Substitutions in an antibody Fv directed at ThiS

The target was the sulfur carrier protein ThiS: MRIQLNGEPYELPDGQNVAHLLERLELVGRRVAVELNLDIVPRSQHAATALKDGDQVEVVHAIGGG

The starting Fv, numbered sequentially along each chain: VH: EVQLVQSGAEVKKPGSSVKVSCKASGGIFLDLPLSWVRQAPGQGLEWMGGIDVKYGETNYAQKFQGRVTITADESTSTAYMELSSLRSEDTAVYYCARADDEDPYLMDSWGQGTLVTVSS VL: NFMLTQPHSVSESPGKTVTISCTRSSGGGRIKVIYWYQQRPGSAPTTVIYRKDVRFSGVPDRFSGSIDSSSNSASLTISGLKTEDEADYYCQSLDSSVRSIVFGGGTKLTVL

Folding the sequences together gives this model.
């Protein structure tokens, strides 16, 4: 499937969820805000929140450099 | 539940520095990002900056860049905010606030505030 | 790099409904995620609404939040207004371009 990640196209396997996306981005354990279609996905819901083709996703560090 | 306890009120002269502490009781304090927010008398809330100790990262609001330093001491579960070159306009209550475990942009725990008065 | 603009003060009578607005300036984006805090005199802020419309634990159901995309604004609405609701109210969002937290200027609610 193809999503928009921070304004850019991003490919990932069908059936993956927000937690899988964070793994692929090497952000496991980091305190990030995940916005899915203009709404925050709480940390406890990452693994329960499936992604689908055309989703608008923003992953932003709460604090820190980059 | 975590309580954030801040150091006591301070009276400072212009040109000096102040260092405010914020100590957690209970749980793992420094596993979540922590922010510093100030409020001048009769004014609104103003974010100064924050720290993510686990990843060694800080971020400061542009207005305070160069004057503010935010640090933490993991061994004492204490964060610090130091503001230098004090002016009377820096008279304010200074709060520390911890990010929520579920939503890192929600400040769900606040310290009691520390009044810093800058007067000649 | 945007600002959140709130009215300086609002007032209304007990039992009535008040709406406090929070408008995002043109900073290259639409308003989307908004947090609301209540601050009583001499106290630290406390959370009322998070993620635009979710009441924080213990907040009465007469408090509600909403987003109006057409005006690029958020609103905190308090129905059945009580004298204990008299406080300062702040909206907050994130400026993801510089990873900073943005507060609105605050609104003093007076219950007459």
């Amino acid at each position: 499937m193809r999503i928009q990640l921070n304004g850019e196209p991003y490919e990932l396997p069908d059936g993956q969820n927000v937690a899988h996306l964070l793994e692929r981005l090497e952000l496991v354990g980091r305190r990030v805000a995940v916005e899915l279609n203009l709404d925050i996905v709480p940390r406890s819901q990452h693994a329960a929140t499936a992604l689908k083709d055309g989703d608008q996703v923003e992953v932003v560090h709460a604090i820190g450099g980059g | 539940e975590v309580q954030l306890v801040q150091s006591g009120a301070e009276v400072k002269k212009p040109g000096s520095s102040v260092k405010v502490s914020c100590k957690a009781s209970g749980g793992i304090f420094l596993d979540l990002p922590l922010s510093w927010v100030r409020q001048a008398p009769g004014q609104g809330l103003e974010w100064m900056g924050g720290i993510d100790v686990k990843y060694g990262e800080t971020n400061y609001a542009q207005k305070f860049q160069g004057r503010v330093t935010i640090t933490a001491d993991e061994s004492t579960s204490t964060a610090y905010m130091e503001l230098s070159s004090l002016r009377s306009e820096d008279t304010a209550v200074y709060y520390c606030a911890r990010a929520d475990d579920e939503d890192p942009y929600l400040m769900d725990s606040w310290g009691q505030g520390t009044l810093v008065t800058v007067s000649s | 790099n945007f600002m959140l603009t709130q009215p300086h003060s609002v007032s209304e009578s007990p039992g009535k409904t008040v709406t406090i607005s929070c408008t995002r300036s043109s900073g290259g984006g639409r308003i989307k995620v908004i947090y609301w805090y209540q601050q009583r005199p001499g106290s630290a802020p406390t959370t009322v609404i998070y993620r635009k419309d979710v009441r924080f634990s213990g907040v009465p159901d007469r408090f509600s939040g909403s987003i109006d995309s057409s005006s690029n604004s958020a609103s905190l609405t308090i129905s059945g207004l009580k004298t204990e609701d008299e406080a300062d109210y702040y909206c907050q969002s994130l400026d993801s371009s510089v990873r900073s937290i943005v507060f609105g200027g605050g609104t003093k609610l007076t219950v007459l």

All structures and effects on binding were predicted by computer, and none was measured.

1. The first candidate changed heavy Glu57 to Asp, light Lys32 to Asn and light Val33 to Lys. Glu57 had paired with target Arg30 and lain against Gly64, Lys32 had bridged target Glu35 and Glu58, and Val33 had touched target Ile40. Predicted affinity held level, and the starting design stayed. Asp57 still reached Arg30, while Lys33 took over the bridge to Glu35, perhaps compensating for the loss of Lys32.

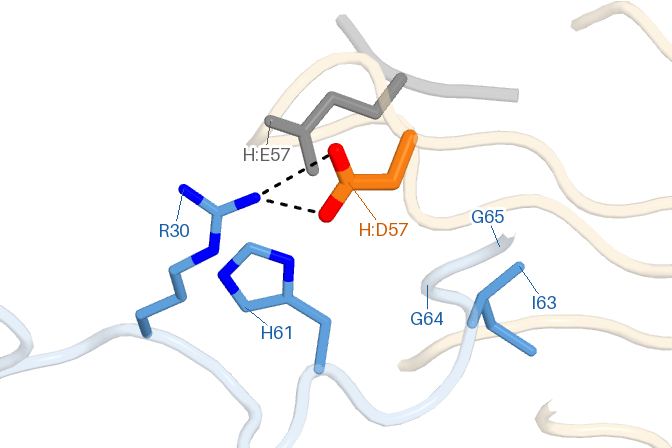
Heavy Glu57 to Asp near target Arg30 and Gly64, with the old side chain gray, the new one orange and target residues blue. The close-ups each come from a single predicted structure, whose polar contacts are dashed; some don't hold up in repeat predictions, and the text doesn't count them.

2. Heavy Asp100 to Ser and Glu102 to Asp were combined with light Val33 to Ala. Asp100 had no stable partner, Glu102 hydrogen-bonded to target Arg43 and Ser44, and Val33 rested on target Ile40. Predicted binding was essentially unchanged, and none was kept. Asp102 and Ala33 reached the same partners as their predecessors, which may be why shortening was tolerated here.

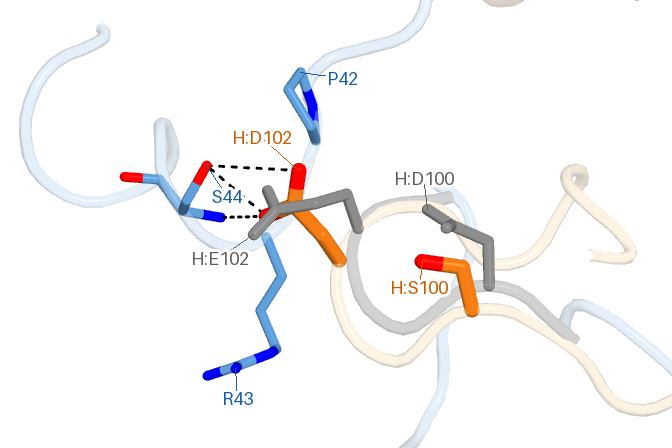
Heavy Glu102 to Asp and Asp100 to Ser, with target Pro42, Arg43 and Ser44.

3. Light Val33, against target Ile40, was changed to Lys alone. Predicted affinity fell sharply, and the complex could not be modelled reliably. The same lysine had been tolerated in the first candidate, where light Lys32 was also replaced, so adjacent positive charges may have been the trouble.

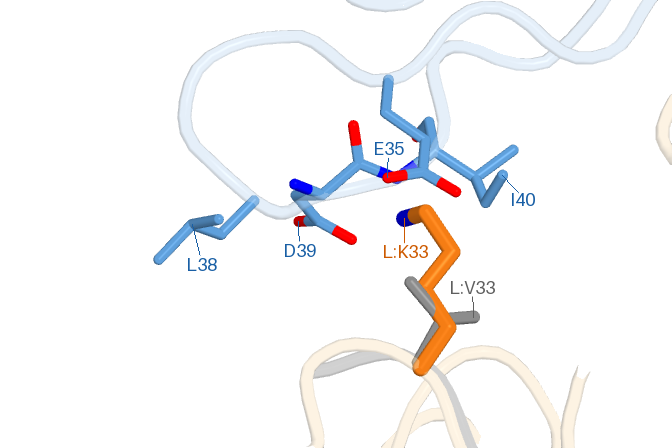
Light Val33 to Lys, overlaid on the earlier design's pose, near target Glu35, Leu38 and Ile40.

4. Heavy Asp31, which only grazed target Arg31, became Pro. This made little difference to predicted binding and was not retained. The proline found no lasting contact, but there was apparently little to lose.

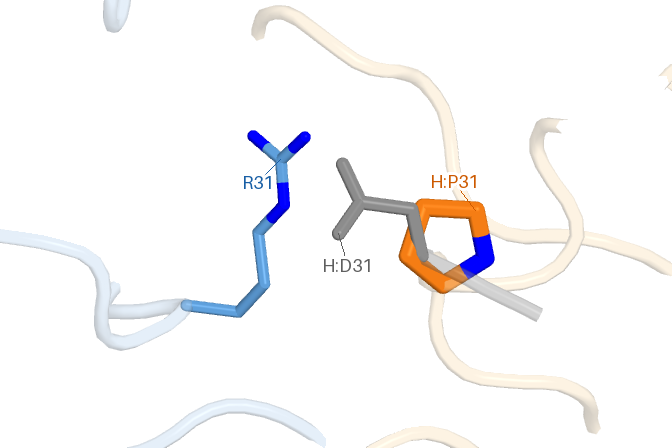
Heavy Asp31 to Pro beside target Arg31.

5. Heavy Asn59 to Ser altered a CDR-H2 residue at the fringe of target Ile63 and Gly64. Predicted affinity stayed about the same, so the start remained the best design so far. Ser59 hydrogen-bonded to the Gly64 backbone, a bond that may have been worth little more than one to water.

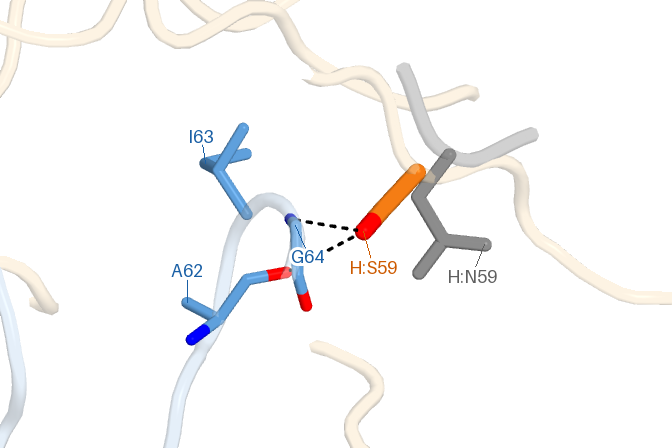
Heavy Asn59 to Ser with target Ala62, Ile63 and Gly64.

6. This candidate changed heavy Asp101 to Ile, light Lys32 to Glu and light Arg51 to Asp. Asp101 had formed salt bridges with target Arg31 and Arg43, and Lys32 with target Glu35 and Glu58, while Arg51 had lain across target Ile40 and Pro42. The set was predicted to impair binding severely, and no dependable pose emerged. Removing those bridges and facing target acids with another acid plausibly spoiled the charge match, though no single substitution could be blamed.

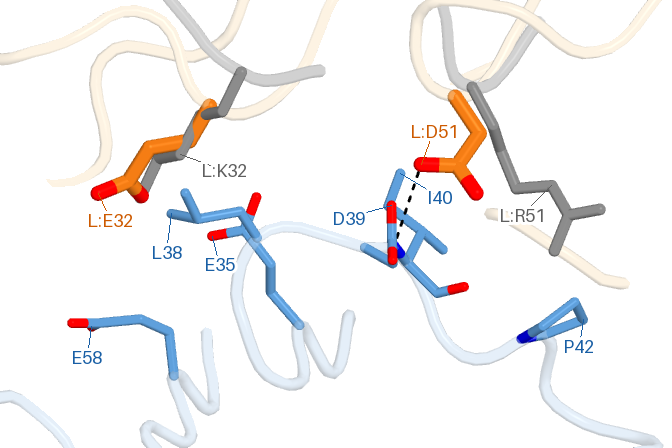
Light Lys32 to Glu and Arg51 to Asp, with target Glu35, Ile40, Pro42 and Glu58.

7. In the heavy chain, Leu32 went to Trp, Tyr55 to Asp and Glu57 to Leu. Leu32 had contacted target Arg31, and the other two target Arg30. Predicted affinity hardly moved, and the set was left behind. Asp55 now supplied the salt bridge to Arg30, possibly covering for Glu57, while Trp32 and Leu57 only skimmed the target. Heavy Asp101 lost its salt bridges, suggesting that they were dispensable in this setting.

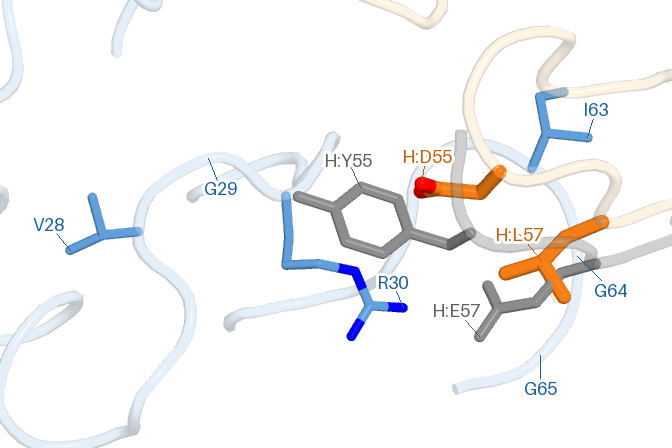
Heavy Glu57 to Leu and Tyr55 to Asp near target Gly29, Arg30 and Gly64.

8. Heavy Pro33, seated against target Arg31 and Ile63, was changed to Leu. Predicted affinity rose greatly, making this the best design so far. Leu33 kept both partners, and heavy Asp31 and Asp100 gained backbone hydrogen bonds to target Arg31, although heavy Leu32 and Asp101 gave up some contacts. Leucine probably filled the space better, and removing the proline ring may have let CDR-H1 settle differently.

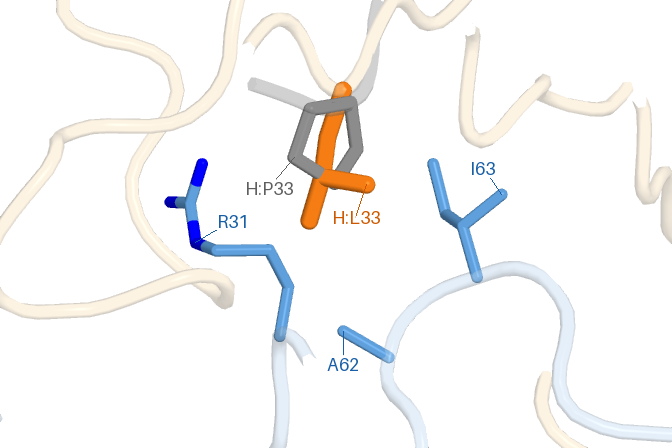
Heavy Pro33 to Leu with target Arg31, Ala62 and Ile63.

9. With heavy Leu33 carried forward, heavy Glu102 to Asp shortened the residue bonded to target Arg43 and Ser44. The substitution was predicted to impair binding. Asp102 preserved those hydrogen bonds, but light Lys32 lost target Glu58 and light Ser96 lost target Val60. Reaching the same partners with a shorter side chain may have shifted the Fv. Any such cost depended on context, since none showed in the second candidate.

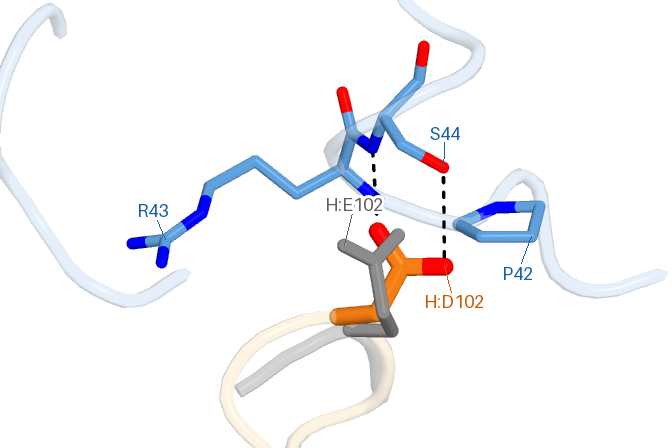
Heavy Glu102 to Asp beside target Pro42, Arg43 and Ser44.

10. Heavy Leu33 to Ile put an isomer in the position touching target Arg31 and Ile63. Predicted affinity fell. Ile33 met the same residues, but heavy Glu57 let go of target Gly64 and Gly65. Since both Pro and Ile trailed Leu, shape seemed to matter beyond hydrophobicity, perhaps because both carry their bulk close to the backbone.

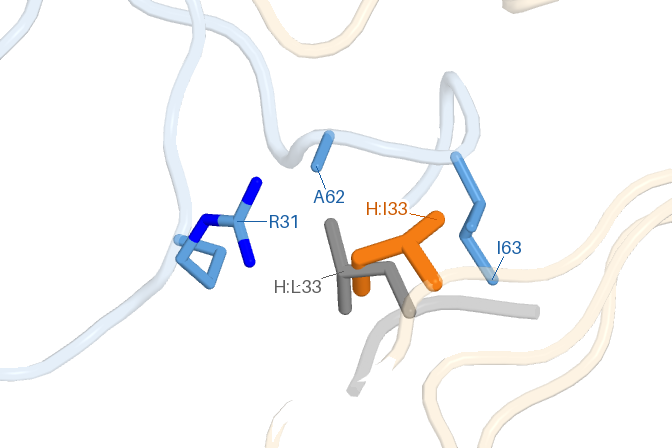
Heavy Leu33 to Ile with target Arg31, Ala62 and Ile63.

11. Heavy Asp31, whose backbone now bonded to target Arg31, was replaced by Tyr. The prediction was for impaired binding. That bond survived and heavy Asp101 gained one to target Arg43, so the contacts did not explain the decline.

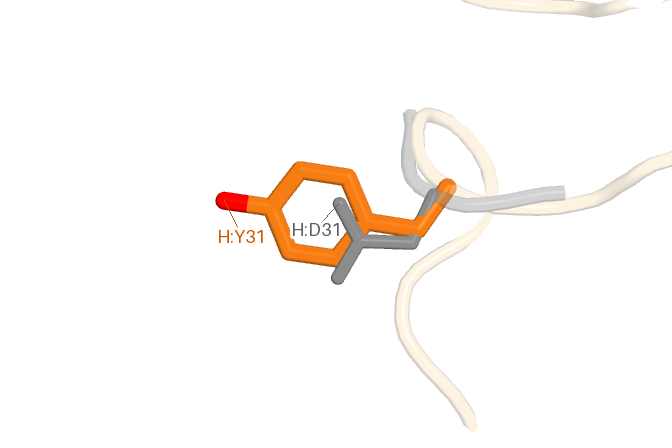
Heavy Asp31 to Tyr, with no target residue near enough to be drawn.

12. Heavy Asp52 to Trp placed a large aromatic group where the acid had just brushed target Ile63. Predicted affinity dropped. Trp52 leaned on target Arg30 and Arg31, while heavy Glu57 lost its bond to the backbone of target Gly65. The added packing presumably did not repay removing a negative charge near the arginines.

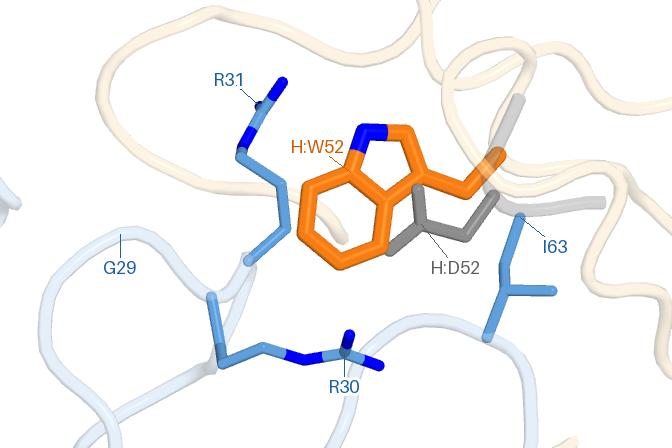
Heavy Asp52 to Trp near target Arg30, Arg31 and Ile63.

13. Light Arg51, stretched over target Ile40 and Pro42, became Leu. This was predicted to impair binding. Leu51 touched Ile40 but no longer Pro42, and heavy Glu102 and light Ser96 also lost contacts. Arginine's length seemed useful for spanning this patch, nonpolar though the patch is.

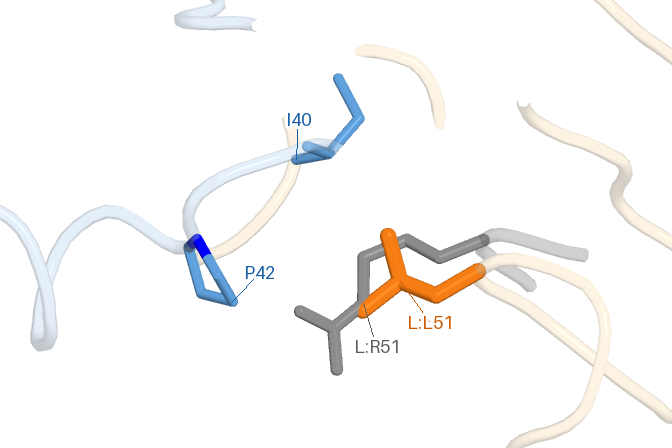
Light Arg51 to Leu with target Ile40 and Pro42.

14. Heavy Asp103 to Ser trimmed a CDR-H3 residue that rested on target Ile40. Predicted affinity declined. Ser103 scarcely reached Ile40, and heavy Tyr105 also came away from it, bonding to the backbone of target His61. Poorer coverage of the isoleucine was a likely cause.

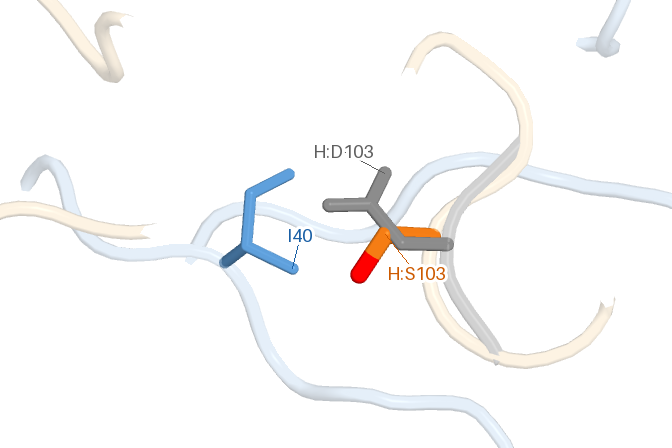
Heavy Asp103 to Ser beside target Ile40.

15. Light Arg99, hydrogen-bonded to the backbone of target Gly64, was changed to Ile. Binding was predicted to suffer. Ile99 settled against target Val60, but the bond to Gly64 disappeared, as did that from heavy Glu57 to target Gly65. The target's glycine-rich tail offers mostly backbone, so it probably favored a long hydrogen-bond donor here.

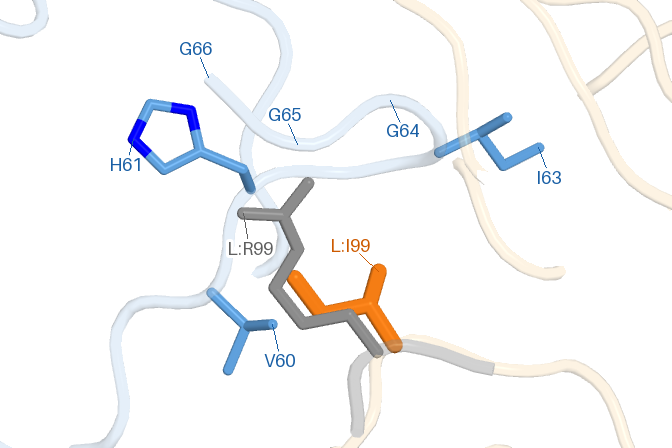
Light Arg99 to Ile near target Val60, Gly64 and Gly65.

16. Heavy Ala99 to Leu came with light Val33 to Ala and light Leu94 to Phe. Ala99 had only brushed target Arg31, and Leu94 target Val60, while Val33 sat on target Ile40. Together they were predicted to improve binding, and all three entered the best design so far. Leu99 reached target Ile63, Phe94 covered target Val60 and Ala62, and Ala33 eased away from Ile40. Heavy Asp101 also regained its bridge to target Arg31. Fuller burial of the nonpolar stretch before the tail was the likely benefit, though the individual contributions were not separated.

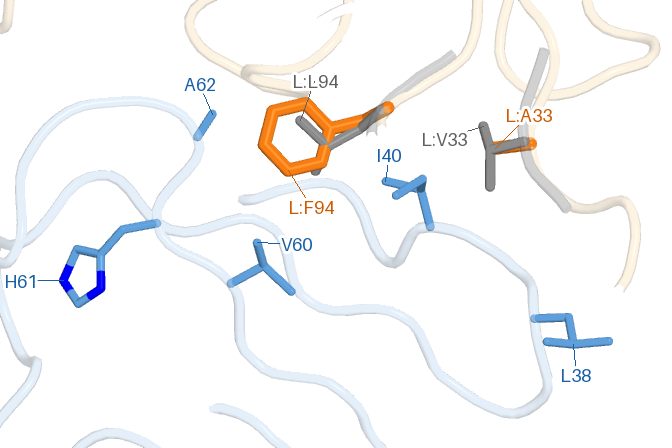
Light Leu94 to Phe and Val33 to Ala, with target Leu38, Ile40, Val60 and Ala62.

17. Heavy Asn59 to Val and Leu99 to Ile were tried with light Lys32 to Arg. Asn59 had bonded to the backbone of target Ala62 and Gly64, Leu99 had touched target Ile63, and Lys32 had paired with target Glu35. Predicted affinity fell. Arg32 kept the salt bridge, but Val59 could not make the hydrogen bonds and Ile99 hardly reached Ile63. Either loss, or the looser packing elsewhere in CDR-H3, could have contributed.

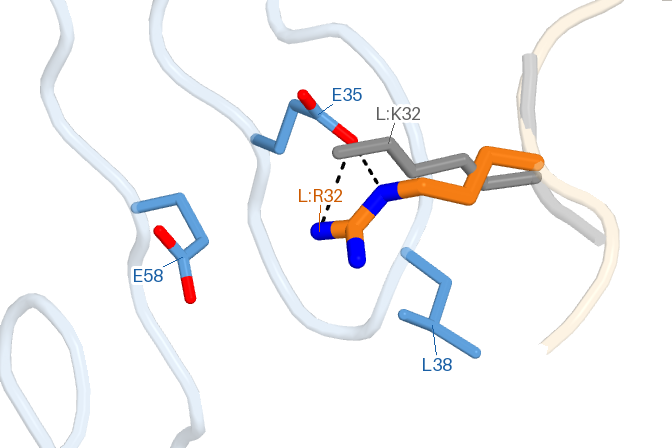
Light Lys32 to Arg near target Glu35, Leu38 and Glu58.

18. Light Ile101, in CDR-L3 and without a consistent target contact, was changed to Phe. Predicted affinity rose, and the substitution was kept. The ring reached target Ala62, probably filling space that isoleucine had left open. Elsewhere, heavy Asp52 gained a salt bridge to target Arg30, and heavy Glu102 lost a bond to the backbone of target Arg43.

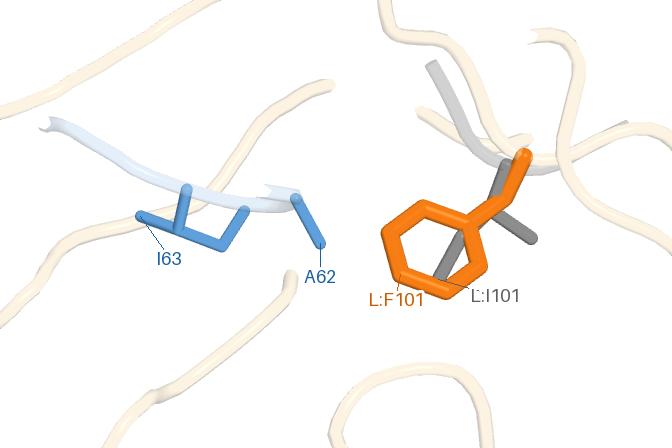
Light Ile101 to Phe with target Ala62 and Ile63.

That candidate was the best overall, with a confidently modelled interface and predicted binding far better than at the start. It carried heavy Pro33 to Leu and Ala99 to Leu, with light Val33 to Ala, Leu94 to Phe and Ile101 to Phe.

Its sequence: VH: EVQLVQSGAEVKKPGSSVKVSCKASGGIFLDLLLSWVRQAPGQGLEWMGGIDVKYGETNYAQKFQGRVTITADESTSTAYMELSSLRSEDTAVYYCARLDDEDPYLMDSWGQGTLVTVSS VL: NFMLTQPHSVSESPGKTVTISCTRSSGGGRIKAIYWYQQRPGSAPTTVIYRKDVRFSGVPDRFSGSIDSSSNSASLTISGLKTEDEADYYCQSFDSSVRSFVFGGGTKLTVL

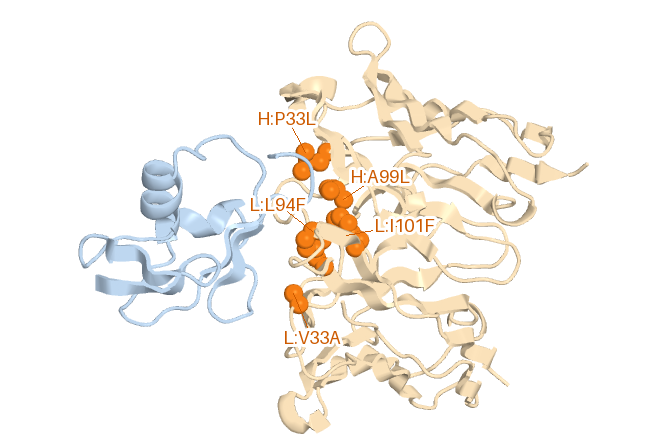
The final complex, with the target pale blue, the Fv pale orange and side chains that differ from the start as orange spheres.

Above all, the predictions favored well-fitted nonpolar side chains around target Val60, Ala62 and Ile63 and the neighboring Arg31. The clearest cases were Leu at heavy 33 and Phe at light 101, each tested alone. Leu at heavy 99 and Phe at light 94 were supported only as part of a group.

Around that center, the predictions favored matched charges and partners for exposed backbone. Heavy Asp52, Glu57 and Asp101 faced target Arg30 and Arg31, and light Lys32 faced target Glu35. Heavy Glu102 bonded to target Arg43 and Ser44, while heavy Asn59 and light Arg99 held the backbone of the tail. Light Arg51, with heavy Asp103 and Tyr105, covered target Ile40.

They disfavored Pro or Ile at heavy 33, large aromatics at heavy 31 and 52, and shorter side chains at heavy 102 and 103 once heavy Leu33 was present. They also argued against aliphatic replacements for light Arg51 and Arg99, lysines at both light 32 and 33, and wholesale removal or reversal of interface charges. Added bulk was most promising where it reached nonpolar target surface without sacrificing a charged or hydrogen-bonding side chain.